# Shaping a minibinder against a Sigma-70 region 4 family protein

A histidine sits in a loop of the target, a Sigma-70, region 4 family protein from Verrucomicrobiota. Together with nearby loops and helices, it forms the site that an 88-residue minibinder faces with its beta strands.

Target sequence: MVVLEDQLLLRDLLSSLAVTIPGIMVVGEALEGREALKLCEEEKPDIVMFEMYLPGLNGIEILRQYSPKNPGTRFIAISANFTPDSIRELLELGCHGIVSKSSSAAKLKEGLREVKSGSGYLCPICASLLRESHLVGSAVAKKKNRLSNREREVLQAVAEGFSTKQIAEMLEVSVKTIEAHRANLMKKLDARSAVELTRCAFELGIIELPGQSKPAAYTMPT

Starting binder sequence: QKYTEDQLKALDFDLNKGPVYRTVVVKEENYEQFKKDLLSKIKSNNPDYYAKIIYYPDNPSNTAAVHRVFSRKDPGEVLGLFTIFIVN

Binding was never measured here, and every structure and effect described is a computed prediction. Each round makes one mutation in the parent sequence, meaning the best-ranked binder up to that point, and compares the variant with it.

## Strand 2 and the target's loops

Round 1 makes Y55F, removing a hydroxyl group from binder strand 2. The backbone of Y55 forms a hydrogen bond with the backbone of target G120. The predicted effect is strongly negative, and the variant cannot be placed reliably on the target. Phenylalanine could in principle make the same backbone bond, so the contacts do not explain the loss.

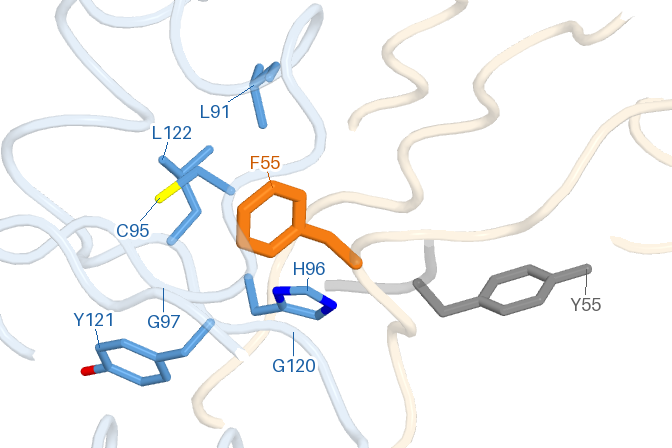
Y55F, with the old side chain in gray, the new one in orange and target residues, including H96, G120 and Y121, in blue. Dashes in these pictures mark polar contacts in a single prediction; the discussion ignores those that don't recur across predictions.

Round 2 tries Y55W, putting a larger ring on the residue that pairs with target G120. Again the predicted effect is strongly negative. No dependable binding arrangement emerges, so the cause is unclear, but aromatic residues are evidently not interchangeable here.

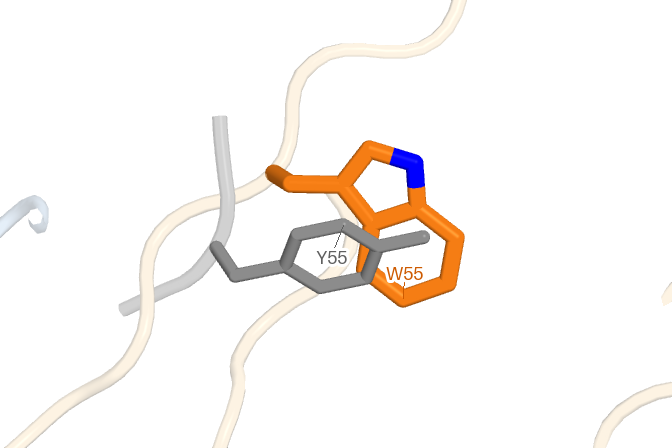
Y55W, with no target residue near enough to be drawn.

In round 3, Y55I exchanges the same tyrosine, still paired with target G120, for a branched aliphatic residue. The predicted effect is positive, and Y55I enters the parent sequence. I55 keeps the G120 bond and adds a backbone hydrogen bond to target S119, although binder R68 loses its bond to target E92 and binder L81 its contact with target R88. Beta-branched residues favor strands, so isoleucine may steady the pairing. That would not explain why tyrosine fares so much better than the other aromatics.

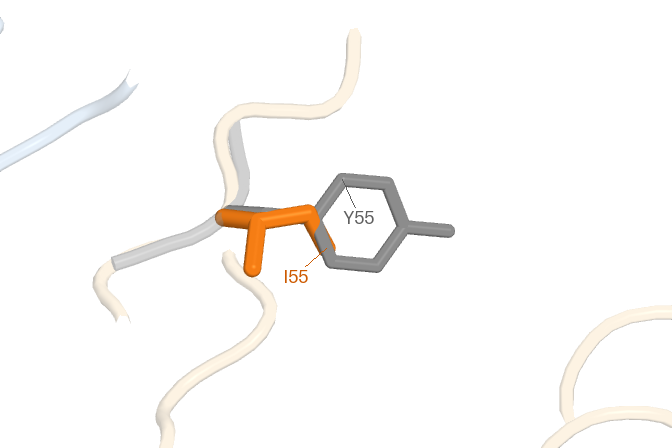
Y55I, shown without target residues because none lies close enough.

Round 4 moves one position along with Y56S. The binder's tyrosine rests against target L91, H96, G120, Y121 and L122, and hydrogen bonds to the backbone of C95. This mutation has a negative predicted effect, so Y56 stays. Serine finds no lasting contact and the binder shifts: its I55 now leans on target L91, G120 and Y121 but loses its backbone bonds, and its I54 leaves target H96. The tyrosine probably holds the strand in register by bridging the target's loops.

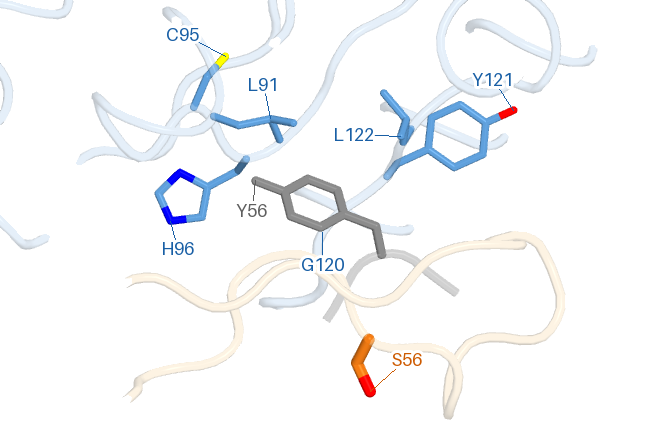
Y56S among target L91, C95, H96, G120, Y121 and L122.

## Facing the target helix at E92

Round 5 introduces V78K in a binder loop, where valine lies against target E92. The predicted effect is negative, and the mutation is dropped. Lysine still touches E92 but forms no salt bridge with it. Binder R68 regains its bond to the E92 backbone, while binder I55 loses its bond to target S119. Opposite charges do not guarantee a useful pair, and compact valine may simply fit better than flexible lysine.

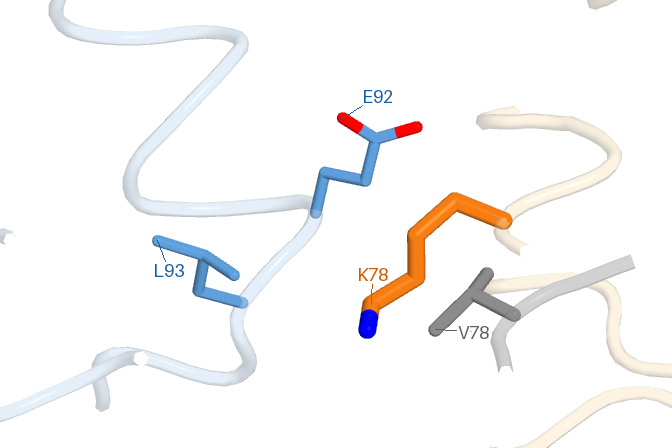
V78K beside target E92 and L93.

Round 6 tests L81N on strand 4, whose leucine also contacts target E92. Here the predicted effect is strongly negative. Asparagine keeps that contact, but E92 loses its hydrogen bond from binder Y21 and its packing with binder R68, which now bonds to the backbone of target L93. The bond from binder I55 to target S119 also disappears. A polar amide may unsettle a patch that relies on nonpolar packing.

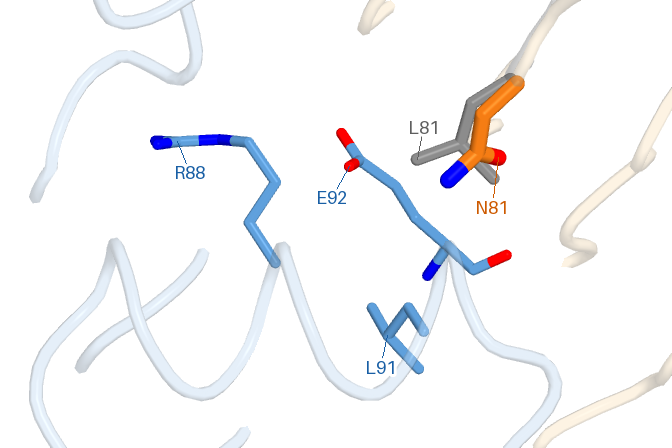
L81N facing target R88, L91 and E92.

## Around target G94 and H96

Round 7 makes I54R on strand 2, where isoleucine sits against target G94 and H96. With a positive predicted effect, I54R joins Y55I in the parent sequence. Arginine hydrogen bonds to H96 and the G94 backbone, and lies along H96 and G120. Binder V25, L81 and F85 gain contacts with target R131, R88 and L122, respectively, while binder I55 gives up its bond to target S119. Arginine probably suits this loop because its long stem preserves packing while its tip reaches polar groups.

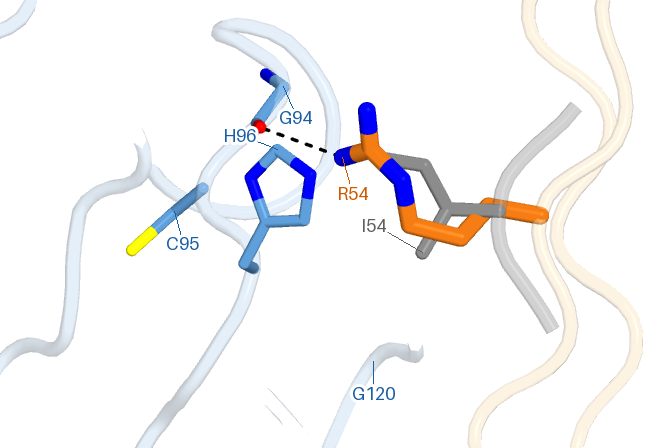
I54R with target G94, C95, H96 and G120.

Round 8 makes the opposite exchange, R68I, on strand 3. In the current parent sequence, R68 hydrogen bonds to the backbone of target E92 and touches E92 and G94. The predicted effect is negative and large, leaving the binder's placement uncertain. Isoleucine has neither the reach nor the side-chain hydrogen bond donors of arginine, which is a plausible cause.

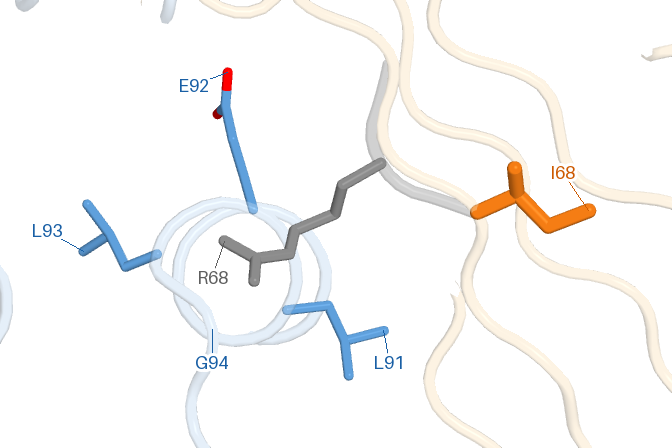
R68I overlaid on the parent sequence's pose, near target L91, E92, L93 and G94.

## Along the target from L122 to V140

Round 9 tries R22T on strand 1, where arginine only grazes target V136. The predicted effect is neutral, and R22 is kept. Threonine makes similarly faint contact with target L135 and V136, suggesting that neither side chain contributes much to the interface.

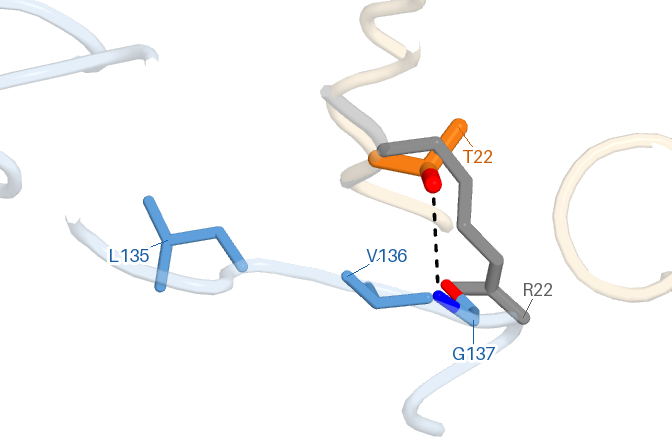
R22T near target L135, V136 and G137.

Round 10 brings D58V to strand 2. The aspartate makes only marginal contact with target E110 and the stretch from Y121 to P124. The predicted effect is positive, so D58V is carried forward with I54R+Y55I. Valine settles against target L122, P124 and A127, and binder P57 gains a backbone-to-backbone hydrogen bond with L122. A small hydrophobic residue likely matches this nonpolar patch and extends the strand pairing. Removing a negative charge near target E110 may also help.

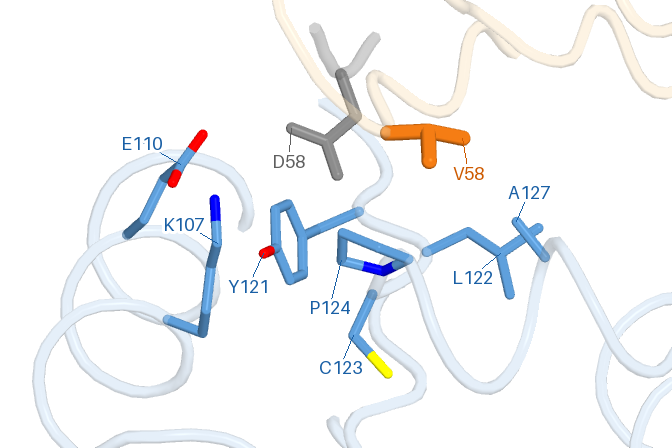
D58V with nearby target residues, including E110, L122, P124 and A127.

Round 11 makes Y21S on strand 1. This tyrosine contacts target R88 and G137 and hydrogen bonds to E92. The predicted effect is neutral, leaving the parent sequence unchanged. Serine merely brushes target R88, S138 and V140, so the tyrosine's contacts appear to matter less than they would seem to from the structure alone.

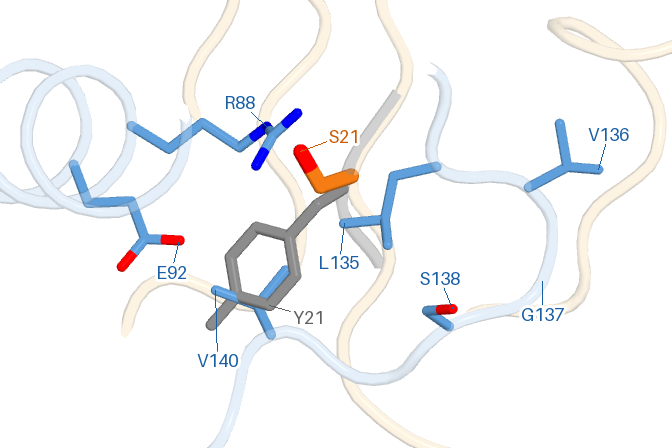
Y21S with target residues including R88, E92, G137, S138 and V140.

## Strands 2 and 4 across the site

Round 12 repeats Y56S, now in the I54R+Y55I+D58V background. Y56 still lies against target L91, H96, G120, Y121 and L122 and bonds to the C95 backbone. This time the predicted effect is strongly negative. The binder adopts a different pose, with serine making only a glancing contact with target P210. The improved neighbors apparently cannot substitute for the tyrosine as an anchor.

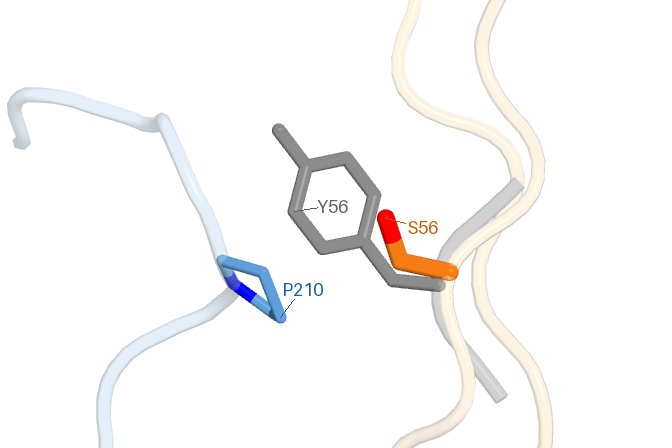
Y56S near target P210, with the earlier binder overlaid on the new pose.

Round 13 tests T83W on strand 4, where threonine rests on target L130. Its predicted effect is also strongly negative, and T83 remains. The binder is modelled in another position, with tryptophan against target F202, L209 and Q212. The large ring probably does not fit the original interface, and new contacts elsewhere are no evidence of improvement.

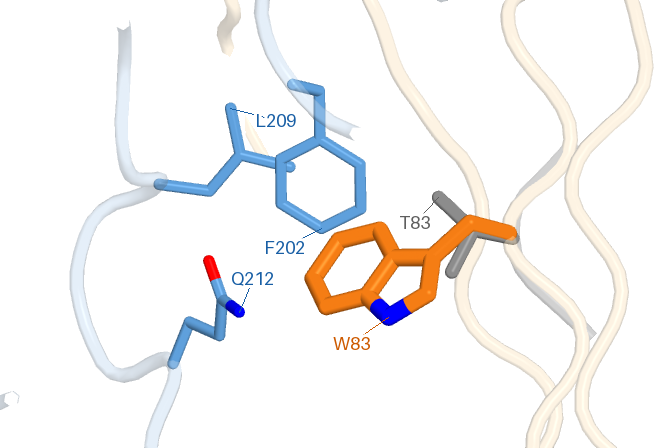
T83W by target F202, L209 and Q212, with the earlier binder superimposed on the new pose.

## Strands 1 and 3 at the rim

Round 14 makes Y21W, enlarging the binder ring that touches target R88 and G137 and bonds to E92. The predicted effect is neutral, and tyrosine is retained. Tryptophan preserves the R88 and G137 contacts without the hydrogen bond. Since serine is tolerated too, this position seems largely indifferent to size.

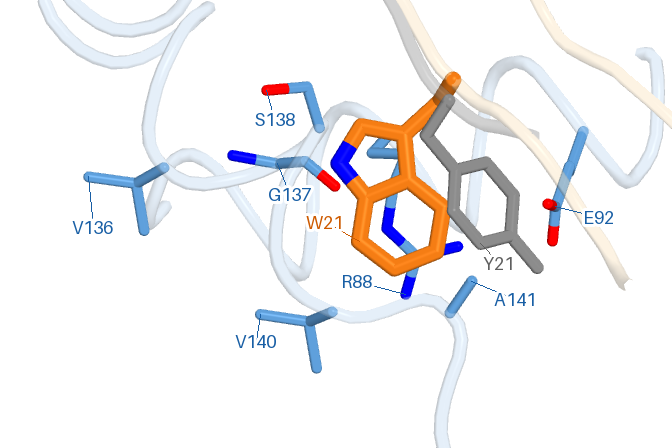
Y21W amid target residues including R88, E92, V136 and G137.

Round 15 places N62E on strand 3, where asparagine just reaches target R131. The predicted effect is negligible, so the mutation is not adopted. Glutamate does form a salt bridge with R131, but the cost of taking water away from both charges may cancel the benefit.

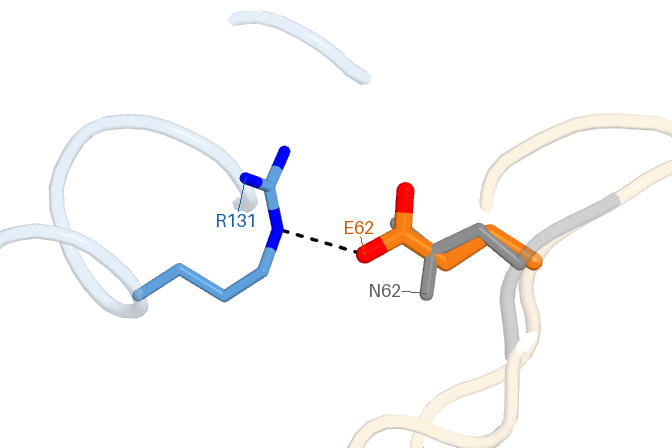
N62E opposite target R131.

Round 16 tries Y21F, which removes the hydroxyl from the tyrosine that bonds to target E92 and contacts R88 and G137. Once more the predicted effect is neutral, and the parent sequence stands. Phenylalanine keeps the R88 and G137 contacts, supporting the inference that the hydrogen bond to E92 is dispensable.

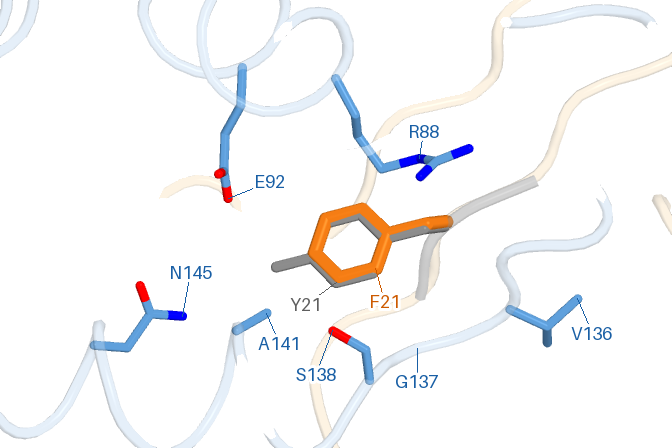
Y21F with target residues including R88, E92, G137 and N145.

Round 17 makes N62D, giving a negative charge to the binder residue that lightly touches target R131. The predicted effect is strongly negative, and no trustworthy pose is found. Charge alone is an unlikely cause, because glutamate is tolerated. Aspartate's shorter side chain might disturb the local backbone, but the contacts do not settle the question.

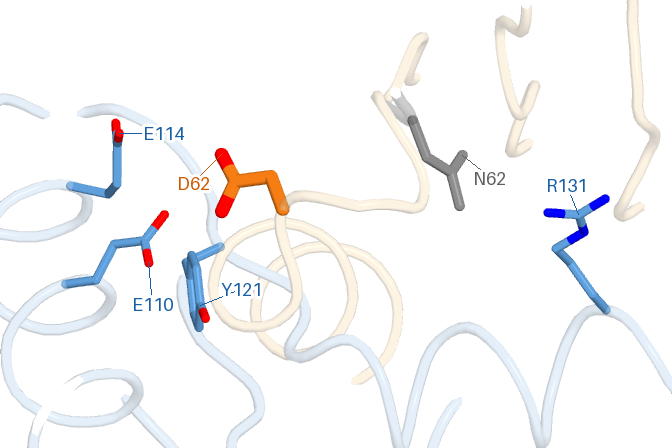
N62D overlaid on the parent sequence's pose, with target E110, E114, Y121 and R131.

## The interface as a whole

The best design of the series carries I54R+Y55I+D58V. Relative to the start, the combined predicted effect is strongly positive, and the interface is modelled with confidence.

Final binder sequence: QKYTEDQLKALDFDLNKGPVYRTVVVKEENYEQFKKDLLSKIKSNNPDYYAKIRIYPVNPSNTAAVHRVFSRKDPGEVLGLFTIFIVN

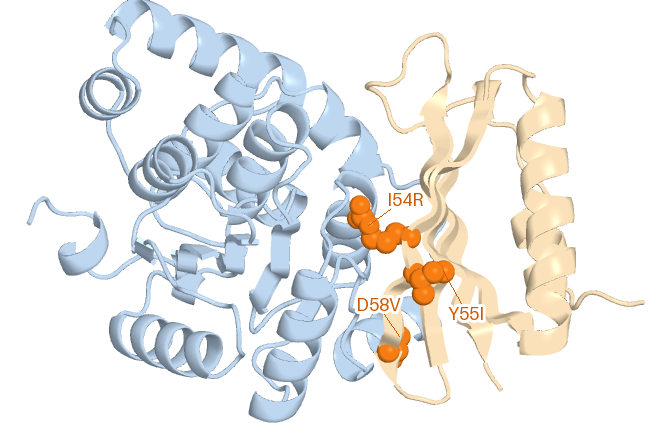
The whole final complex, with the target in pale blue, the binder in pale orange and the side chains of I54R+Y55I+D58V as orange spheres.

The predictions favor a binder whose strand 2 pairs with the target's backbone, I55 with target G120 and P57 with target L122. Binder Y56 anchors that strand, lying among target L91, H96 and G120 to L122 while bonding to the C95 backbone. Around it, they favor a long hydrogen bond donor at position 54 to reach target G94, beta-branched isoleucine at 55, and a small hydrophobic residue at 58 for target L122, P124 and A127.

Around target E92, the preferred binder residues are arginine at 68 for its hydrogen bond to the target's backbone, and nonpolar valine and leucine at 78 and 81. Against target L130, a compact residue is favored at 83, next to F85, which makes broad contact but is never varied. Binder positions 21 and 22 tolerate the substitutions tried, and a salt bridge from 62 brings no predicted gain. What the predictions advise against in the binder is shrinking Y56 to serine, placing phenylalanine or tryptophan at 55, trading R68 for isoleucine, and introducing lysine at 78, asparagine at 81, tryptophan at 83 or aspartate at 62.